Some protein surfaces offer a binder one kind of chemistry; this one mixes several. Leucines, isoleucines and valines make a greasy surface, but serines, asparagines and threonines run through it, and lysines and an arginine add positive charge. A binder has to bury oily side chains here without stranding the polar groups beside them.

The target is an anti-sigma factor antagonist from a Flavobacteriales bacterium, possibly one domain of a larger protein. The binder is a 71-residue minibinder. Everything said here about structure or binding comes from computer prediction, not from laboratory measurement.

Target sequence: MEFNYTLDKKKKHTVVKLIGNLIAENQTTELLNDIDEHIVDSFIYFVVDLSELDHMNSNGLNILINILTKSRNAGGETVITGLSEKISKLIVITKLNTVFAIADNQEEAVGMFNKEESWL

Starting binder sequence: SRIERLIRLLEKLLEALKKKIKALEKEIRDHPDKDDDEYKELKEDLSFVQNLRKQIKKTVKEEKRRLRAAQ

Co-folded model of the target and the binder:
Amino acid sequence: MEFNYTLDKKKKHTVVKLIGNLIAENQTTELLNDIDEHIVDSFIYFVVDLSELDHMNSNGLNILINILTKSRNAGGETVITGLSEKISKLIVITKLNTVFAIADNQEEAVGMFNKEESWL
Amino acid sequence: SRIERLIRLLEKLLEALKKKIKALEKEIRDHPDKDDDEYKELKEDLSFVQNLRKQIKKTVKEEKRRLRAAQ
């Protein structure tokens, strides 16, 4: 029941891949510090890829909200991609589908960043 | 401000979660078989949504402190 993550800087955004089982708040201290460092470096747009995440609970959803909060306060945005059927159900029952932009893949997510900026 | 827009978004979410909790509580109360898999799932969903609502309330308090500090 392990959790791991990667952050991959692209041209104008960071891809945050979450891997395994995200169930406890103490699993993510380093992740959130790394997110803060990316924001200091002016990487304020995040694609959170959940395709390798097997399980998460309410603590896991709260981490997604923390990432959104950090990016939005910095003037950026967060898009979720790679939803499994299981995790998609969690997003819907918690109404987070009304809060997060959700994309099928990274290319679509990047397109959403361009639309969000022009629309705002 | 960006902080104000985020607070409004999160407060809308809190209202949606409050409504979902009431709906789940009603479904649990009205469910005829309190030993089947559906009943257990309803209880797990309720706990899940209640815990998330508590965390979002905490986040809203923190963002409101940030708003005051920025003014």

Two binder helices cover the site. On helix 1, R2, L6, L9, L13, A16, L17 and K20 recur every three or four residues, so they share one face and run from the target's G75 to its I93. On helix 2, D45, F48, L52, Q55, I56 and E63 do the same job, with F48 reaching the most target residues. Each round below tests one or two substitutions against the parent sequence, meaning the best design so far.

## Round 1: R2→T + K20→E

The R2→T + K20→E variant is predicted to bind less strongly than the parent sequence, which stays in place. These positions sit near opposite ends of helix 1. R2 lies against the target's G75, while T2 only grazes R72 and N73. K20 rests on I93; E20 turns to K95 and forms a salt bridge with it. The new charge pairing evidently doesn't rescue the design. The shorter threonine may give up useful contact, but the pair can't show which change does the harm.

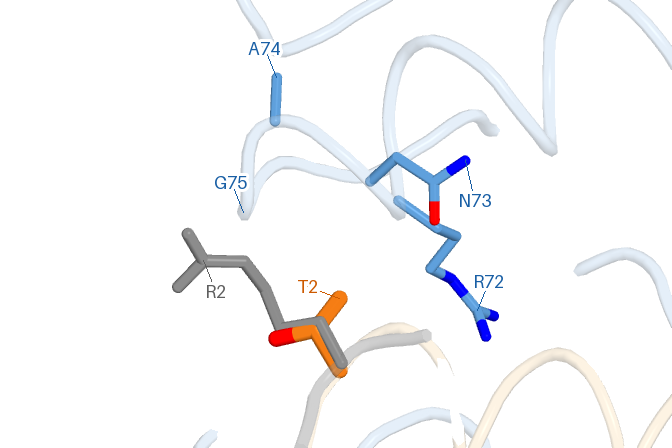
Close-up of R2→T, with the old side chain in gray, the new one in orange and the target's R72, N73, A74 and G75 in blue. Here and below, any dashes link polar atoms that lie close in one sampled model; the discussion ignores those that don't recur across predictions.

## Round 2: I3→A

Per the model, I3→A probably lowers affinity for the target, so I3 is kept. I3 is near the start of helix 1, at the rim of the interface, where it makes only slight contact with the target's N73. A3 does the same. The listed contacts therefore don't explain the drop. Alanine is much smaller than isoleucine, and the lost greasy bulk may matter in a way those contacts don't capture.

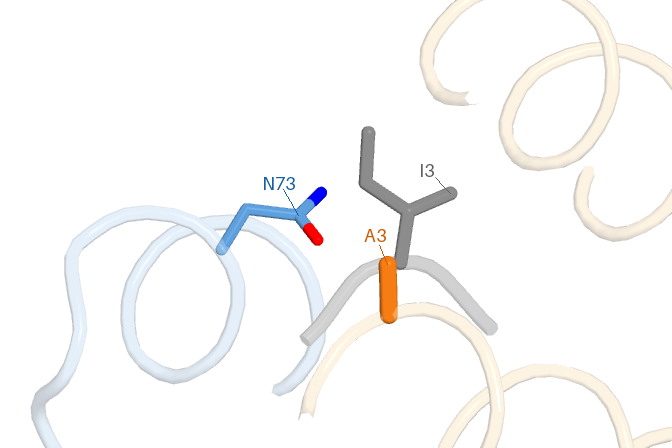
Close-up of I3→A beside the target's N73.

## Round 3: R2→A + L52→Y

The R2→A + L52→Y variant has been scored against the parent sequence, and its predicted binding was judged far worse. Neither change is carried forward. In the parent, R2 lies on the target's G75, and L52, midway along helix 2, nestles against L61 and T94. For the variant, the model can't settle on a reliable placement, so there are no new contacts to interpret. Tyrosine is bulkier than leucine and carries a polar hydroxyl, which may suit this greasy spot poorly, but the loss of R2 could also contribute.

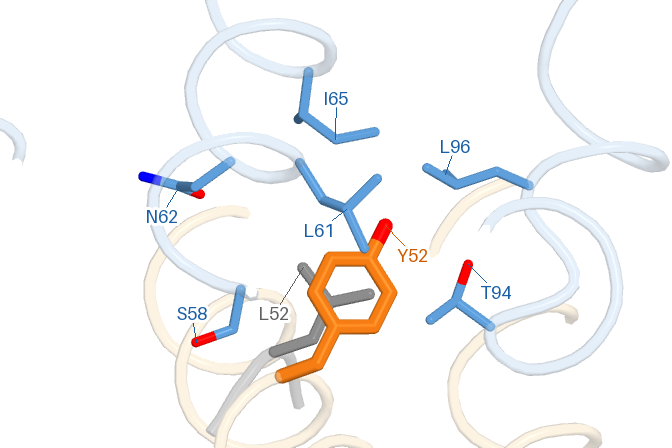
Close-up of L52→Y near the target's S58, L61, N62, I65, T94 and L96.

## Round 4: R2→K + L17→I

In terms of predicted binding, R2→K + L17→I is a step backward from the parent sequence, which remains unchanged. K2 keeps the positive charge and still sits on the target's G75. L17, further along helix 1, presses against T94, whereas I17 has only light contact with T94 and K95. The weaker contact at position 17 is a plausible reason for the decline, though the lysine swap was made alongside it and can't be cleared.

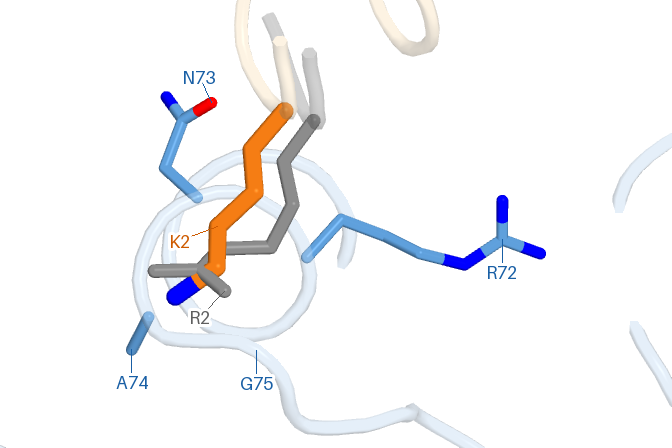
Close-up of R2→K near the target's R72, N73, A74 and G75.

## Round 5: N51→H

The N51→H variant is predicted to bind about as strongly as the parent sequence; N51 is retained. This helix 2 residue sits at the edge of the interface, just reaching the target's S58. H51 settles against S58 and hydrogen-bonds to it. That looks like a gain on paper, yet the prediction doesn't reward it. One possibility is that a polar bond at the edge merely replaces contacts with water.

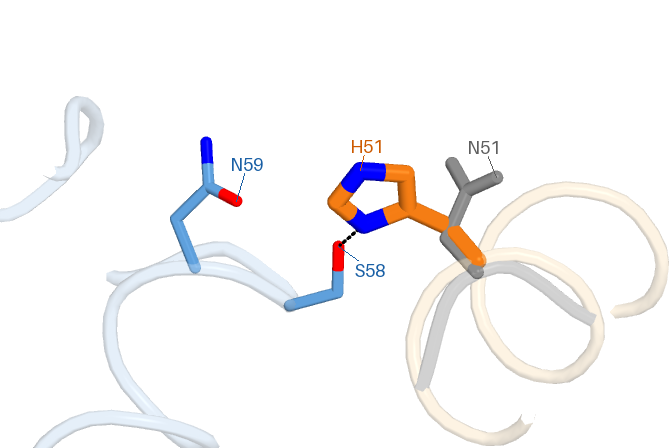
Close-up of N51→H beside the target's S58 and N59.

## Round 6: T59→V + R66→A

Per the model, T59→V + R66→A probably lowers affinity for the target by a large margin, and both original residues stay. On helix 2, T59 lightly touches the target's N62, N66 and T69; V59 instead rests against I65. R66 has a slight contact with N73, which A66 loses. Elsewhere, R2 and N51 gain hydrogen bonds, while L13 loses its contact with L96. Valine can't hydrogen-bond through its side chain, which may be a poor match for so many polar neighbors, but the two changes can't be separated.

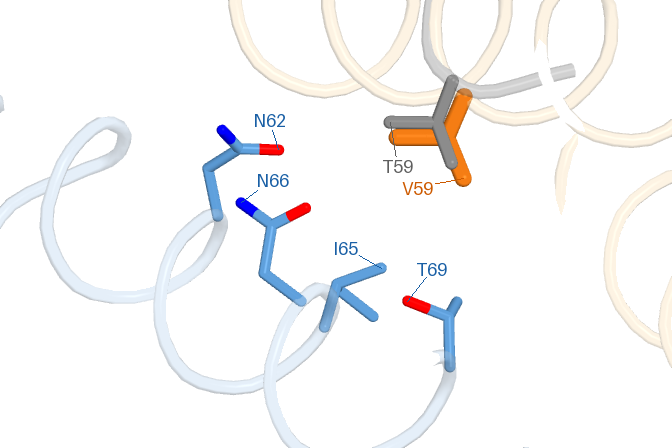
Close-up of T59→V near the target's N62, I65, N66 and T69.

## Round 7: L10→V + R66→N

The L10→V + R66→N variant has been scored against the parent sequence, and its predicted binding was judged far worse. The parent carries on. L10, on helix 1, only skims the target's I65, and R66, on helix 2, only skims N73. With both replaced, the model no longer gives a trustworthy placement, so the new contacts can't be read. Such small contacts don't account for so large a fall. L10 may help the binder hold its own shape, an idea this pair alone can't test.

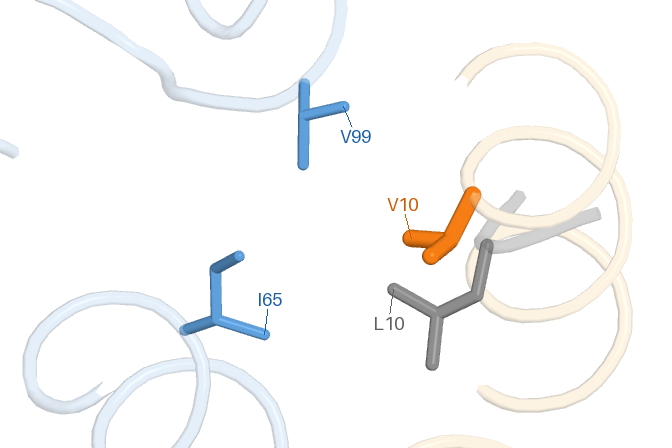
Close-up of L10→V near the target's I65 and V99.

## Round 8: I3→E

In terms of predicted binding, I3→E is a step backward from the parent sequence, so isoleucine remains. E3 touches the target's N73 as lightly as I3 does, and nearby R2 even gains a hydrogen bond to the backbone of G76. Neither observation explains the decline. As with alanine at this position, the greasy bulk of isoleucine is gone, and that shared loss is a reasonable suspect.

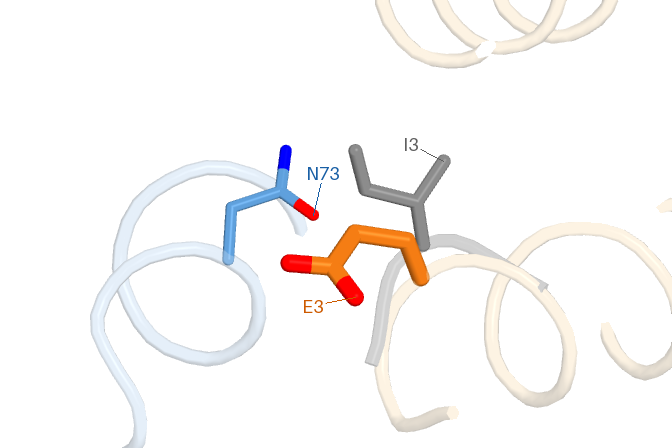
Close-up of I3→E beside the target's N73.

## Round 9: F48→Y

The F48→Y variant is predicted to bind about as strongly as the parent sequence, and F48 is kept. In the middle of the helix 2 face, F48 sits against the target's N57, S58, L61, L90 and T94. Y48 holds on to N57, S58 and L90 but loses L61 and T94. On helix 1, L17 picks up K95 while K20 lets go of I93. Tyrosine remains large and aromatic, which may be why the swap is tolerated.

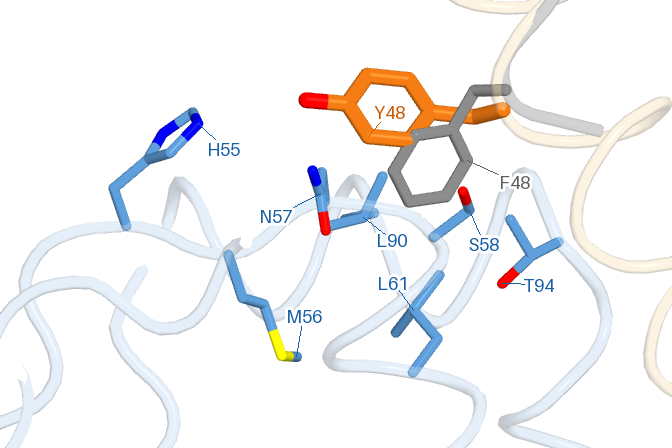
Close-up of F48→Y among the target's H55, M56, N57, S58, L61, L90 and T94.

## Round 10: L6→V

Per the model, L6→V probably boosts affinity for the target, and V6 becomes part of the parent sequence. L6 sits on helix 1 against the target's T69, and V6 keeps that contact. Across the interface, L52 also gains contact with N62. Valine is smaller but still greasy, so it may fit more comfortably beside T69 while leaving the surface oily.

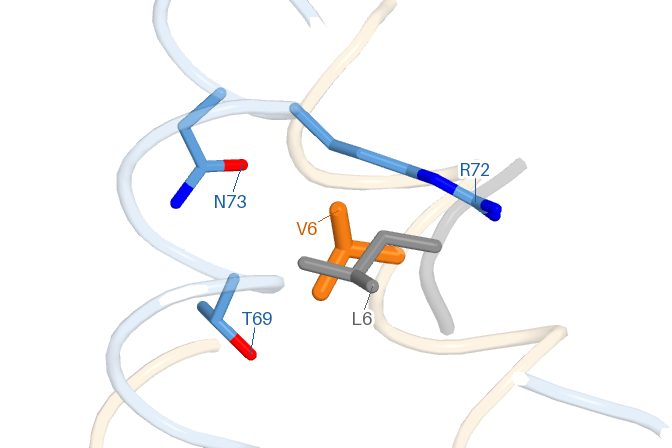
Close-up of L6→V near the target's T69, R72 and N73.

## Round 11: D45→N

The D45→N variant has been scored against the parent sequence, and its predicted binding was judged equivalent. D45 stays. This residue is near the start of the helix 2 contact face, resting on the target's I93, and N45 rests there too. The swap removes a negative charge while barely changing size. Since I93 is uncharged, that charge probably has little to do here.

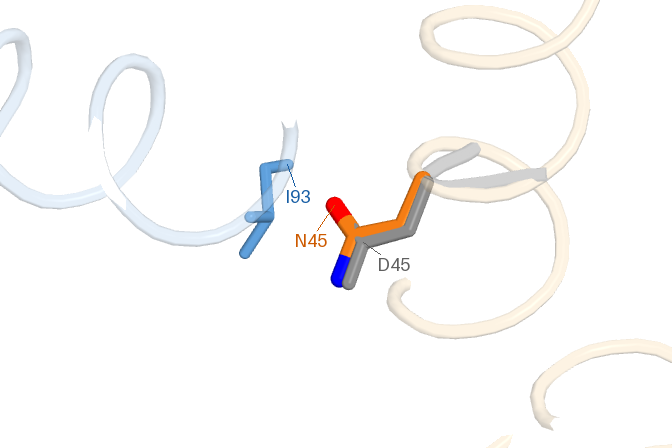
Close-up of D45→N beside the target's I93.

## Round 12: L9→E + F48→Y

In terms of predicted binding, L9→E + F48→Y is a step backward from the parent sequence; neither change is adopted. L9, on helix 1, lies against the target's V99, while E9 forms a salt bridge with R72 instead. Y48 again keeps N57, S58 and L90 and drops L61 and T94, and L52 gains L96. Because F48→Y alone was roughly neutral in the earlier parent, suspicion falls on L9→E: a charge paired with R72 may not repay the lost greasy contact.

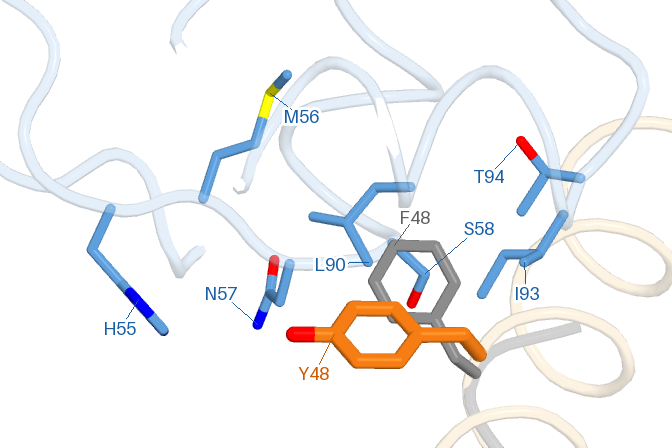
Close-up of F48→Y near the target's H55, M56, N57, S58, L90, I93 and T94.

## Round 13: K20→M

The K20→M variant is predicted to bind less strongly than the parent sequence, so lysine is retained. K20 lies toward the far end of the helix 1 face, against the target's I93. M20 makes the same contact, and methionine would seem a natural partner for isoleucine. The contacts don't explain the loss. What disappears is a positive charge, which may be more useful at this edge than extra grease.

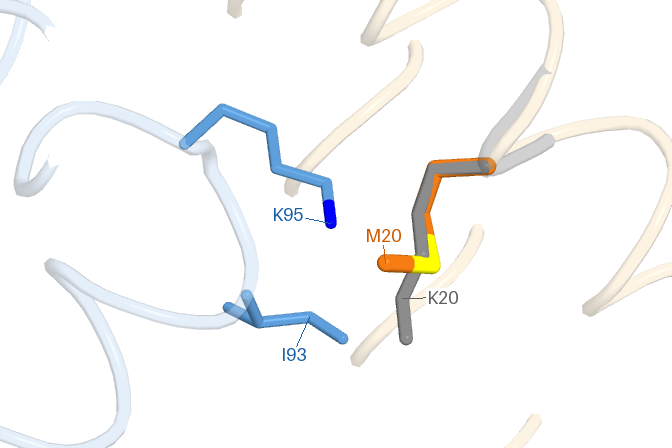
Close-up of K20→M near the target's I93 and K95.

## Round 14: L17→Q

Per the model, L17→Q probably boosts affinity for the target, and Q17 joins V6 in the parent sequence. L17 leans on the target's T94; Q17 hydrogen-bonds to the backbone of T94 and lies against K95. Around it, K20 also reaches K95, E41 forms a salt bridge with K89, and V49 makes contact with T94. Glutamine's polar side chain can satisfy a backbone group that leucine can't, a likely contributor to the gain.

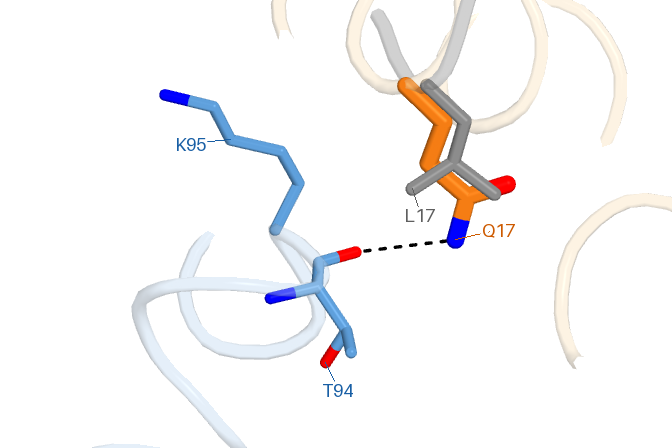
Close-up of L17→Q near the target's T94 and K95.

## Round 15: L10→A

The L10→A variant has been scored against the parent sequence, and its predicted binding was judged far worse. L10 stays. It has only a faint contact with the target's I65 and T69, and A10 has no lasting contact at all. L52 gains I65, without rescuing the design. A large drop from so small a contact again suggests that L10's bulk supports the binder itself, though the contacts can't prove it.

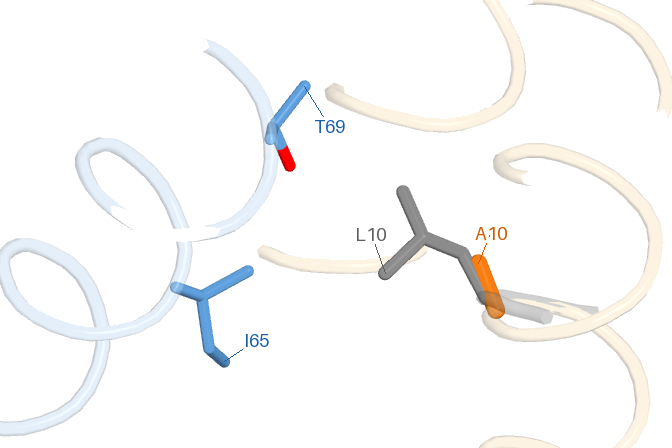
Close-up of L10→A near the target's I65 and T69.

## Round 16: F48→L + N51→D

In terms of predicted binding, F48→L + N51→D is an improvement over the parent sequence, and both substitutions are carried forward. L48 keeps the target's N57, S58, L61 and T94 but gives up L90. D51 touches S58 as lightly as N51 did. One turn further on, Q55 gains a hydrogen bond to N62. The smaller, still greasy leucine may let the helix settle better, but the credit belongs to the pair until each change is tried alone.

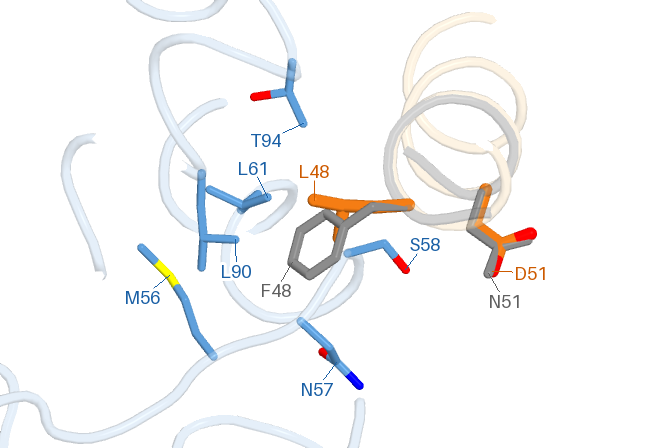
Close-up of F48→L and N51→D near the target's M56, N57, S58, L61, L90 and T94.

## Round 17: A23→E + Q55→A

The A23→E + Q55→A variant is predicted to bind about as strongly as the parent sequence, which is left as it is. Position 23, on helix 1, has no lasting contact with the target before or after. Q55 hydrogen-bonds to S58, N59 and N62; A55 keeps only its contact with N62. The salt bridge between E41 and K89 also goes. Those polar bonds may be worth little overall, perhaps because water can replace them, though a benefit from A23→E could be hiding a cost.

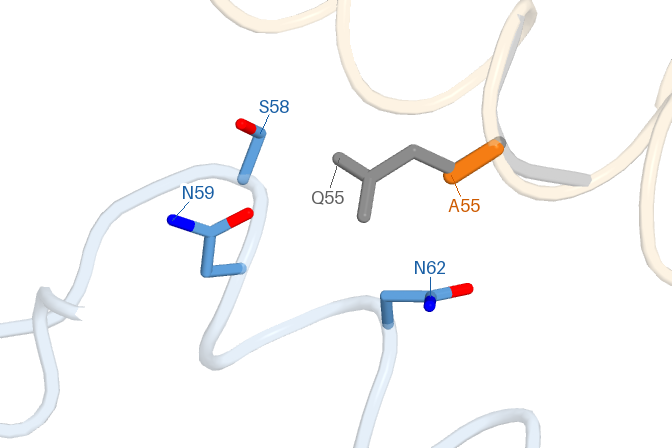
Close-up of Q55→A near the target's S58, N59 and N62.

## The design that comes out on top

The best design overall is the one from round 16, carrying L6→V, L17→Q, F48→L and N51→D. It is predicted to bind far better than the starting design, and the model is confident in its interface.

Final binder sequence: SRIERVIRLLEKLLEAQKKKIKALEKEIRDHPDKDDDEYKELKEDLSLVQDLRKQIKKTVKEEKRRLRAAQ

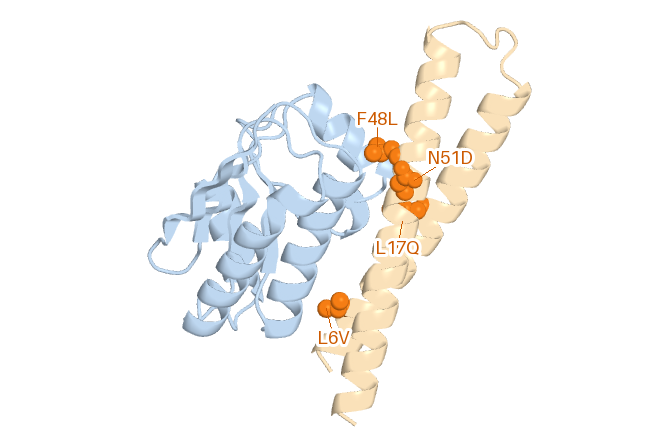
The whole final complex, with the target in pale blue, the binder in pale orange and the side chains changed from the start, at positions 6, 17, 48 and 51, as orange spheres.

## What this target wants from a binder

The predictions favor a greasy core with polar groups placed selectively around it. On helix 1, L9 and L13 cover the target's V99, with L13 also reaching K95 and L96. Position 6 prefers valine to leucine beside T69. On helix 2, L52 meets L61, N62, T94 and L96, while I56 covers I65. Position 48 needs a large greasy or aromatic side chain: phenylalanine and tyrosine come out level, and leucine does better, though only alongside N51→D.

Polar chemistry pays where it has a clear partner. Q17, bonded to the backbone of T94, is the best example. K20 is worth keeping, since methionine does worse alone and glutamate does worse in a pair. R2 is also a safe choice near N73, A74 and G75, though each replacement there was tested with another change. Positions 45, 51 and 55 look more forgiving, with the caution that Q55→A was tested only in a pair.

The predictions advise against shrinking L10 or replacing I3, even though both have only slight contact with the target. They also give reason to avoid a charge at position 9 and tyrosine at position 52, with some doubt because those changes had company. The broader lesson is that a new hydrogen bond or salt bridge isn't automatically a gain: it has to be worth more than the contact it replaces.